# Reading the interface of a minibinder for a ribonuclease P protein

The target is the ribonuclease P protein component from Planctomycetales: MSQYGFPKSVRLLKPAEFSYVFEQRCSKVDSLIVVYAAYGTSSRPRLGMAVSRKFGNAVIRNRWKRSLREAFRRVQNELPRNLDLVVLPRRGASPDTIRLQSSLKKLAACNASKLSQKQPPLENPS

The starting binder is a 64-residue helical minibinder: QEEEEAVIIAIHMLIYVIYLLDEGDEGLDKEELRFVVKKLSKYVHRFSEEEREDFARLVREAEQ

Co-folded model of the target and the binder:
Amino acid sequence: MSQYGFPKSVRLLKPAEFSYVFEQRCSKVDSLIVVYAAYGTSSRPRLGMAVSRKFGNAVIRNRWKRSLREAFRRVQNELPRNLDLVVLPRRGASPDTIRLQSSLKKLAACNASKLSQKQPPLENPS
Amino acid sequence: QEEEEAVIIAIHMLIYVIYLLDEGDEGLDKEELRFVVKKLSKYVHRFSEEEREDFARLVREAEQ
Repeated sequence: MSQYGFPKSVRLLKPAEFSYVFEQRCSKVDSLIVVYAAYGTSSRPRLGMAVSRKFGNAVIRNRWKRSLREAFRRVQNELPRNLDLVVLPRRGASPDTIRLQSSLKKLAACNASKLSQKQPPLENPS
Repeated sequence: QEEEEAVIIAIHMLIYVIYLLDEGDEGLDKEELRFVVKKLSKYVHRFSEEEREDFARLVREAEQ
């Protein structure tokens, strides 16, 4: 039986960790999702997701959860390795696992580029 | 500008922690909830009525 899980080892459950991601103010957005990013302590990407009750009934919310989990599972080896990601669906968007795969890859890469530009200089020029 | 961005980020953090509470499988303790309450408290004056209700729930969960 294949693993169904979104294991805790790749989730952002501790407040210190997910608050740090938000506080880096590094986010990218497309028509489907908002993605916040920060460098994490894990050697592999981690994902937090939030599907607000305002996004629809239980059926719609469960579809979002499943689609985001599946999309992450399928592309996680293509994501930046040290990145913690928090993902929120945008209002009016529909969950589509294929489109979410593309969105995750693109937005994570864009966030990683943005974060690397903000890294402190190792040396001068001062 | 940066204050407006900070408010949006705070609202997204509120959405995230409320989501974790609703799922119920994450096991956030009261100290962890107070940590989030503290982070969000300075932005509450900018929250909508709905967001204030969510924040009030978060405070109640942190208190008991």

The site combines a hydrophobic patch (target P15, F18, F22, Y36, M49, A50, V86 and L88) with basic residues, including target R25, R53 and K65. The binder's first helix makes most of the contacts, helped by a loop and its second helix. All structures and binding outcomes here come from computation, not measurement.

## 1. A6E/Y19D/V36A/A56L

Binder Y19 packs on target M49, A50, V51 and K65, and V36 on target P15 and F18. A6 grazes target R25; A56 has no steady contact. How do these replacements affect complex formation?

Result: It is predicted to be strongly disfavoured. E6 and D19 form salt bridges with target R25 and K65, but D19 loses the ring's packing and A36 only brushes target P15. Charge pairs probably cannot repay that loss.

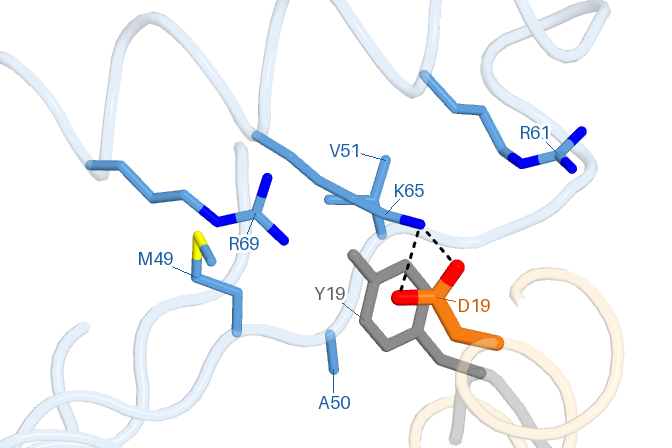
Y19D beside target M49, A50, V51 and K65, with the old side chain gray, the new orange and target residues blue. These views use one predicted model apiece and draw its polar contacts as dashes; the text counts only contacts that most of the models share.

## 2. A6V/E50R

Binder A6 grazes target R25, and E50 rests on target K54. Is binding up, down or flat?

Result: Flat, by prediction. V6 still just reaches the arginine, and R50 has no steady contact. Both positions seem peripheral.

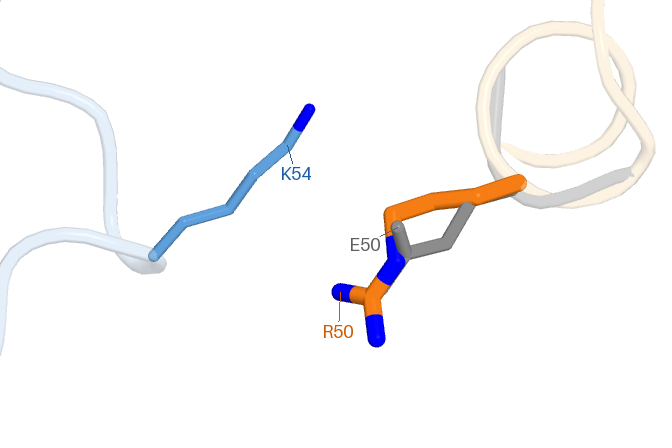
E50R near target K54.

## 3. E5H/I9K/Y19F/D22N

Binder E5 skims target R25, I9 packs on target F22, R25 and Y36, Y19 covers target M49 to V51, and D22 pairs with target R53. Which binds more strongly, this candidate or the best design so far?

Result: The best design so far, by a wide predicted margin. The candidate has no reliable modelled placement. Removing acids and adding lysine may suit this basic site poorly.

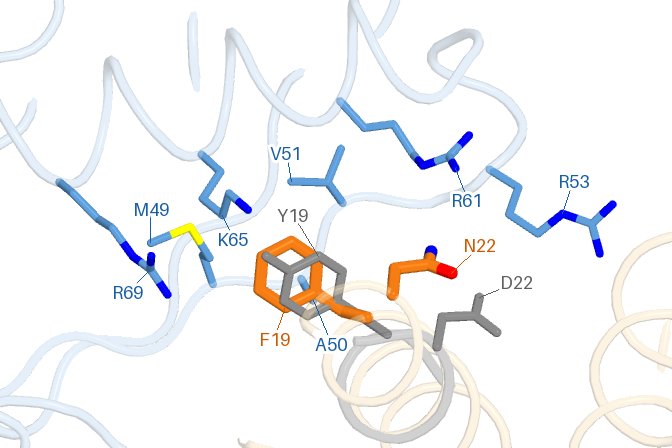
Y19F and D22N near target M49, A50, R53 and K65.

## 4. I15P/L20I

Binder I15 touches target L88, and L20 touches target F18. Do these replacements compromise binding?

Result: Yes, predicted binding falls sharply, and the binder's position is uncertain. Proline lacks the backbone NH a helix needs and may distort the main binding helix.

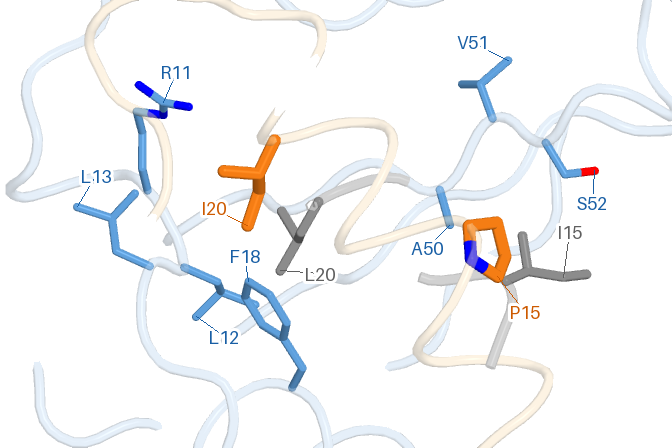
I15P and L20I near target L13, F18, A50 and S52.

## 5. I8E/H12I/M13W/Y16W

Binder I8 grazes target Y36. H12 hydrogen-bonds to that tyrosine and packs on target F22 and L88, while M13 meets target F18, S19 and F22. Y16 lies against target F18, F22, G48 to A50 and V86, hydrogen-bonding to the target's L12 backbone. How does this candidate bind?

Result: Much more weakly, in the prediction. The binder shifts, both tryptophans settle by target P15 and F18, and E8 and I12 miss target Y36. The added bulk may displace the helix.

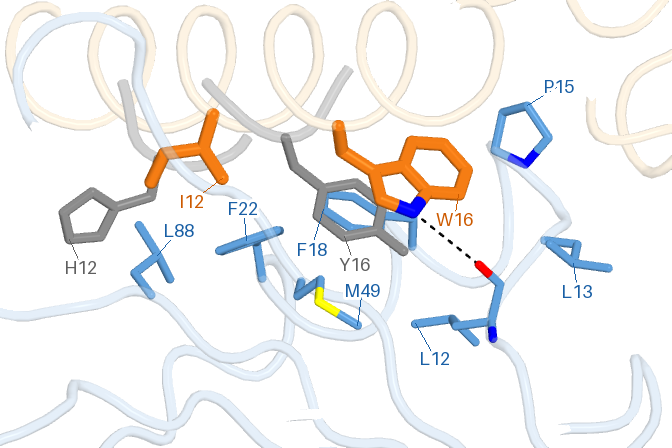
Y16W and H12I near target P15, F18, F22 and L88.

## 6. E5I/E23Q

Binder E5 skims target R25, and binder E23 forms a salt bridge with target K65. What happens to complex formation?

Result: It is predicted to be about unchanged. I5 has no steady contact, Q23 hydrogen-bonds to the lysine, and binder E26 gains a salt bridge with target K8. A neutral polar partner seems adequate here.

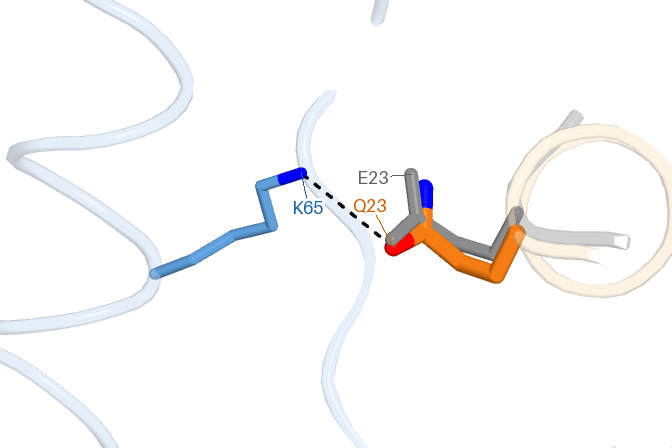
E23Q beside target K65.

## 7. E2S/Y16W/Y19D/E50D

Binder Y16 and Y19 cover the patch around target A50. E2 brushes target R25, and E50 touches target K54. Does binding go up, down or stay flat?

Result: Far down, as modelled. W16 keeps target F18 and A50 but loses F22 and V86. D19 trades packing for polar contacts with target V51 and K65. Poorer coverage of the patch is the likely cost.

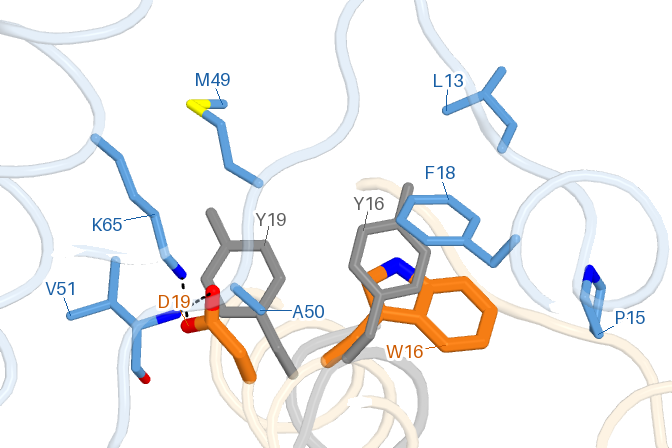
Y16W and Y19D near target F18, A50, V51 and K65.

## 8. I9V/E32V

Binder I9 spans target F22, R25 and Y36, and E32 rests on target P15. Does this candidate or the best design so far bind more strongly?

Result: The best design so far is predicted to be much stronger. V9 loses target R25, V32 keeps P15, and binder L20 and L28 lose their packing. These small changes do not clearly explain so large a drop.

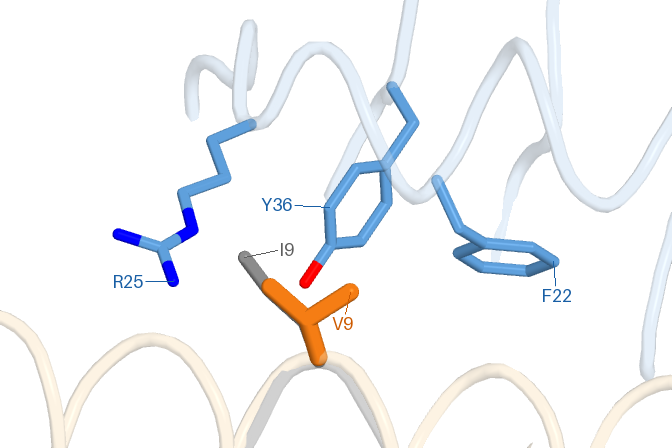
I9V beside target F22, R25 and Y36.

## 9. H12L/M13F

Binder H12 packs on target F22, Y36 and L88, hydrogen-bonding to the tyrosine, and M13 covers target F18, S19 and F22. Is binding compromised?

Result: Yes, severely, by prediction. F13 adds target P15, but L12 loses the hydrogen bond and target L88, and binder Y16 leaves target F22. Disturbed neighbouring packing may outweigh the gain.

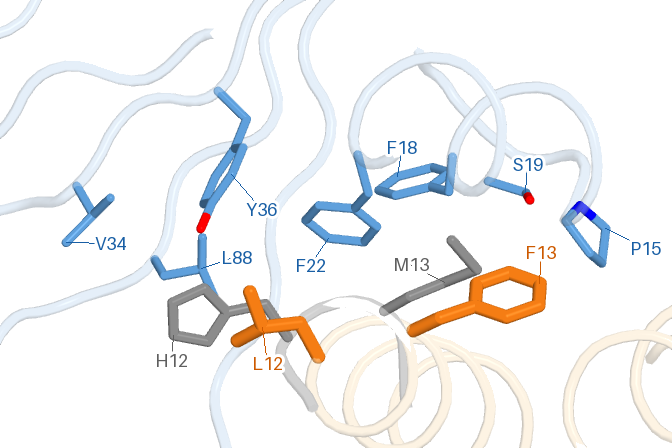
M13F and H12L near target P15, F18, F22, Y36 and L88.

## 10. H12V/L20M

Binder H12 reaches target F22, Y36 and L88, and L20 touches target F18. How does this candidate compare?

Result: It is expected to bind far more weakly. V12 loses target Y36, M20 has no steady contact, and binder Y16 again leaves target F22. Valine may be too short here.

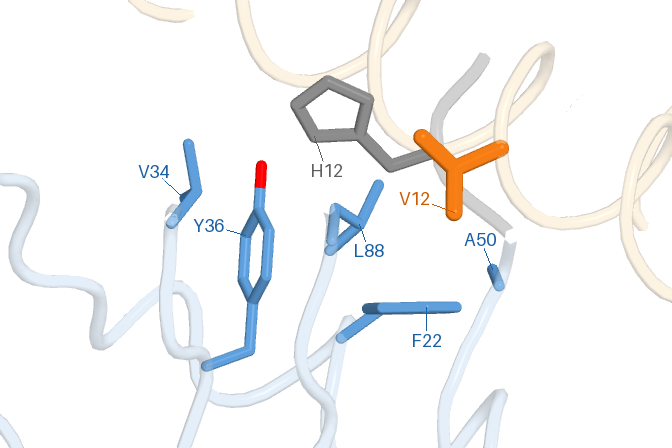
H12V near target F22, Y36 and L88.

## 11. A6L/Y16F

Binder A6 grazes target R25, while Y16 packs around target F18 and A50 and hydrogen-bonds to the target's L12 backbone. What is the effect on complex formation?

Result: It is predicted to be heavily disfavoured. L6 packs on target R25, and F16 keeps the ring's contacts without the hydrogen bond. An aromatic ring in this position may need that anchor, though A6L could contribute.

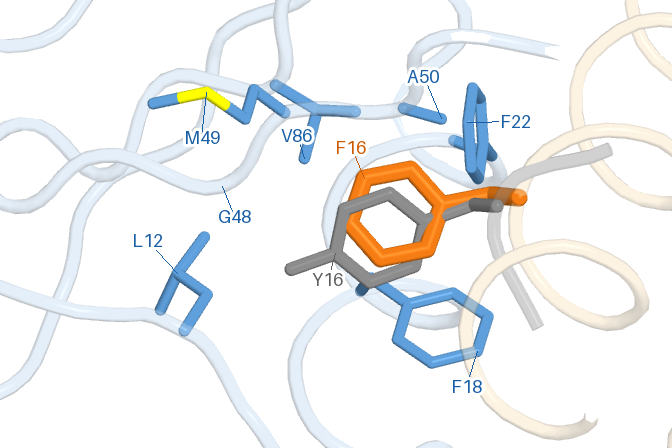
Y16F beside target L12, F18, F22, A50 and V86.

## 12. A6R/I8F/H12L/Y19D

Binder A6 and I8 skim target R25 and Y36 respectively. H12 bonds to that tyrosine, and Y19 covers target M49 to V51. Up, down or flat?

Result: Predicted binding is well down. R6 has no steady contact, F8 makes only glancing ones, L12 loses target Y36, and D19 keeps just a salt bridge to target K65. Lost packing is again a plausible cause.

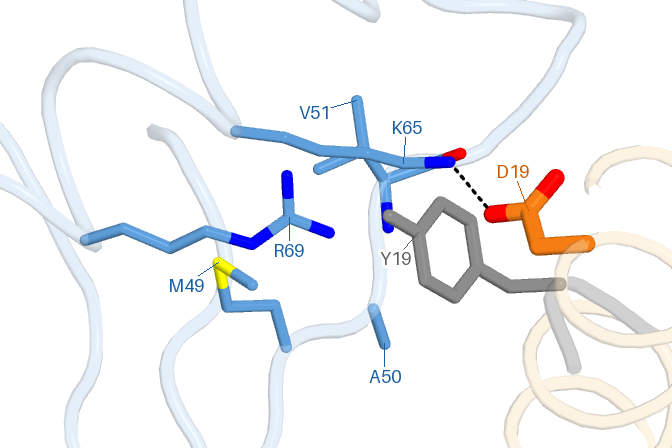
Y19D near target M49, A50, V51 and K65.

## 13. H12Y/Y16I

Binder H12 and Y16 flank target F22, hydrogen-bonding to target Y36 and the target's L12 backbone respectively. Which binds more strongly, this candidate or the best design so far?

Result: The candidate is predicted to be stronger and becomes the best design so far. Both hydrogen bonds disappear, so neither is indispensable. Y12 packs on target F22, Y36 and L88, and I16 on target F18, F22 and A50. Binder E5 gains a salt bridge with target R25. A larger ring beside a smaller, branched residue may fit better, though neither replacement is tested alone.

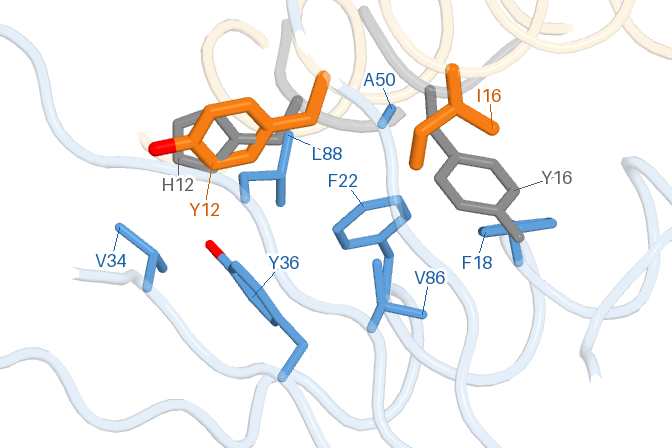
Y16I and H12Y near target F18, F22, Y36, A50 and L88.

## 14. I16L/L20F

Binder I16 packs on target F18, F22 and A50, and L20 now touches target P15. Does binding suffer?

Result: Yes, greatly, in the prediction. L16 adds target V86, and F20 meets target L13 and F18 instead. Shape may matter, but the contacts alone do not explain the fall.

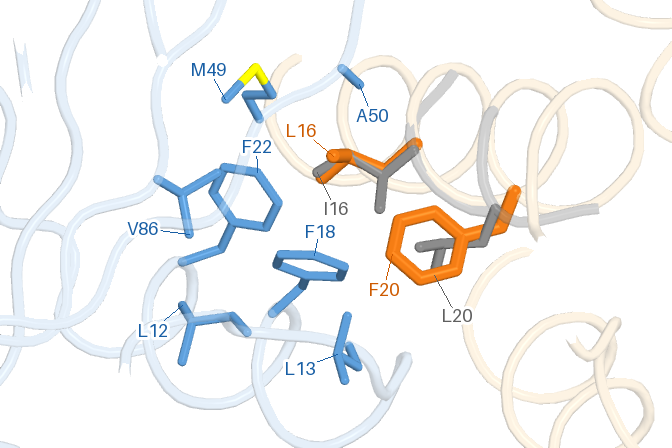
I16L and L20F near target L13, F18, F22 and V86.

## 15. Y12L/I16W/L20W/V36M

Binder Y12 and I16 cover the patch from target L88 to F18, while L20 and V36 touch target P15. How does this candidate bind?

Result: About as well as the best design so far, by prediction, and it is not kept. L12 loses target L88, W16 trades target F22 for P15, W20 meets target L13, and M36 retains target P15. New polar contacts from binder E23 and D25 to target K65 may compensate. Leucine at 12 and tryptophan at 16 thus seem tolerable in some combinations.

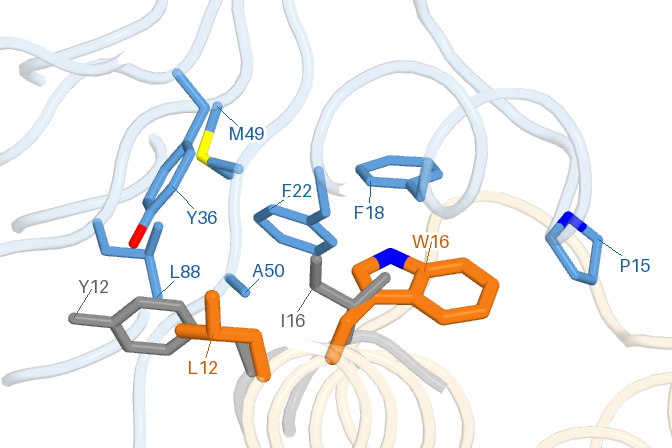
I16W and Y12L near target P15, F18, F22 and Y36.

## 16. I9L/Y12P/M13F/I15A

Binder I9, Y12 and M13 surround target F22, and I15 touches target S52. How does complex formation respond?

Result: It is predicted to be much less favourable. L9 adds target Y36 and F13 keeps methionine's partners, but binder P12 and A15 scarcely reach the target. Proline probably costs both packing and helix stability.

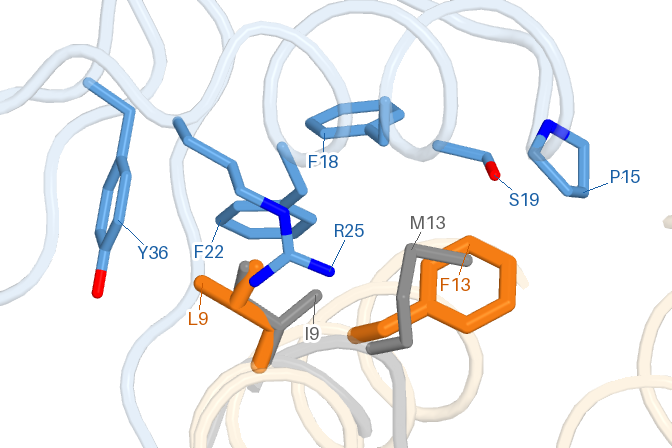
M13F and I9L near target F18, F22, R25 and Y36.

## 17. M13F/E32D/E50D/E63R

Binder M13 covers target P15, F18, S19 and F22. E32 pairs with target K14 and touches P15, E50 grazes target K54, and E63 has no steady contact. Is binding up, down or flat?

Result: Up, by prediction, and these replacements are kept. F13 has the same partners, D32 loses the salt bridge, and D50 and R63 make no steady contact. A rigid ring may suit the aromatic patch when binder Y12 is present, but its contribution is not isolated.

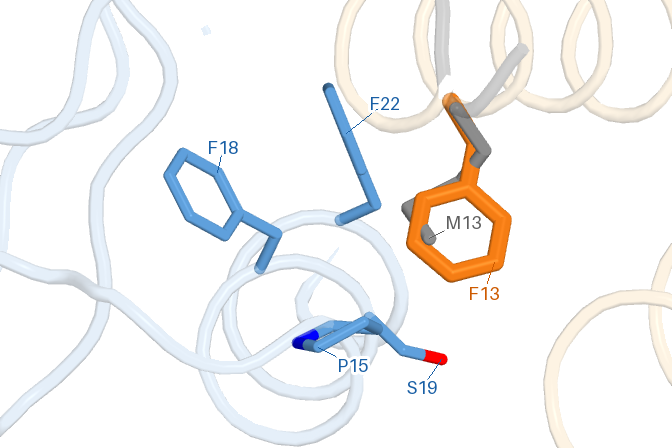
M13F beside target P15, F18, S19 and F22.

## What this target wants

The best design overall carries H12Y/M13F/Y16I/E32D/E50D/E63R and has a confidently predicted interface: QEEEEAVIIAIYFLIIVIYLLDEGDEGLDKEDLRFVVKKLSKYVHRFSEDEREDFARLVREARQ

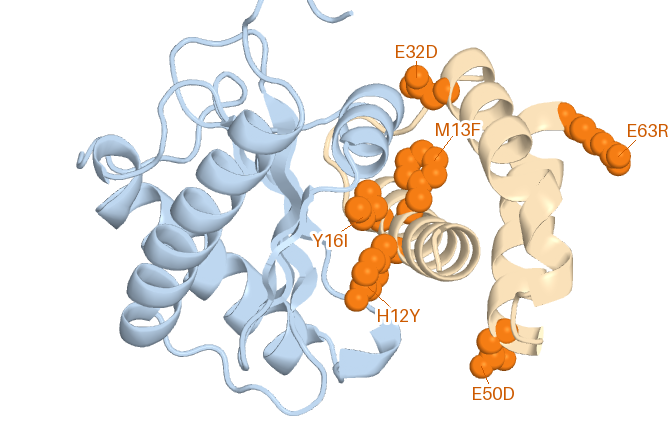
The final complex, with the target pale blue, the binder pale orange and side chains changed from the start as orange spheres.

The predictions favour an unbroken first helix with a closely fitted hydrophobic face. Binder I9, aromatic Y12 and F13, and branched I16 surround target F22, extending to target F18, Y36 and L88. Binder Y19 covers target M49 and A50, while L20, L28, F35 and V36 gather around target P15.

Acidic residues suit the rim: binder E5 pairs with target R25, D22 and D54 with target R53, and binder E23 with target R61 and K65, although glutamine appears tolerable at 23. Binder position 50 seems permissive.

The predictions discourage proline in the first helix, trading Y19's packing for an aspartate's charge, and shortening I9, though each is seen only alongside other replacements. They favour choosing positions 12, 13 and 16 together, since extra bulk or extra contacts alone do not reliably improve modelled binding.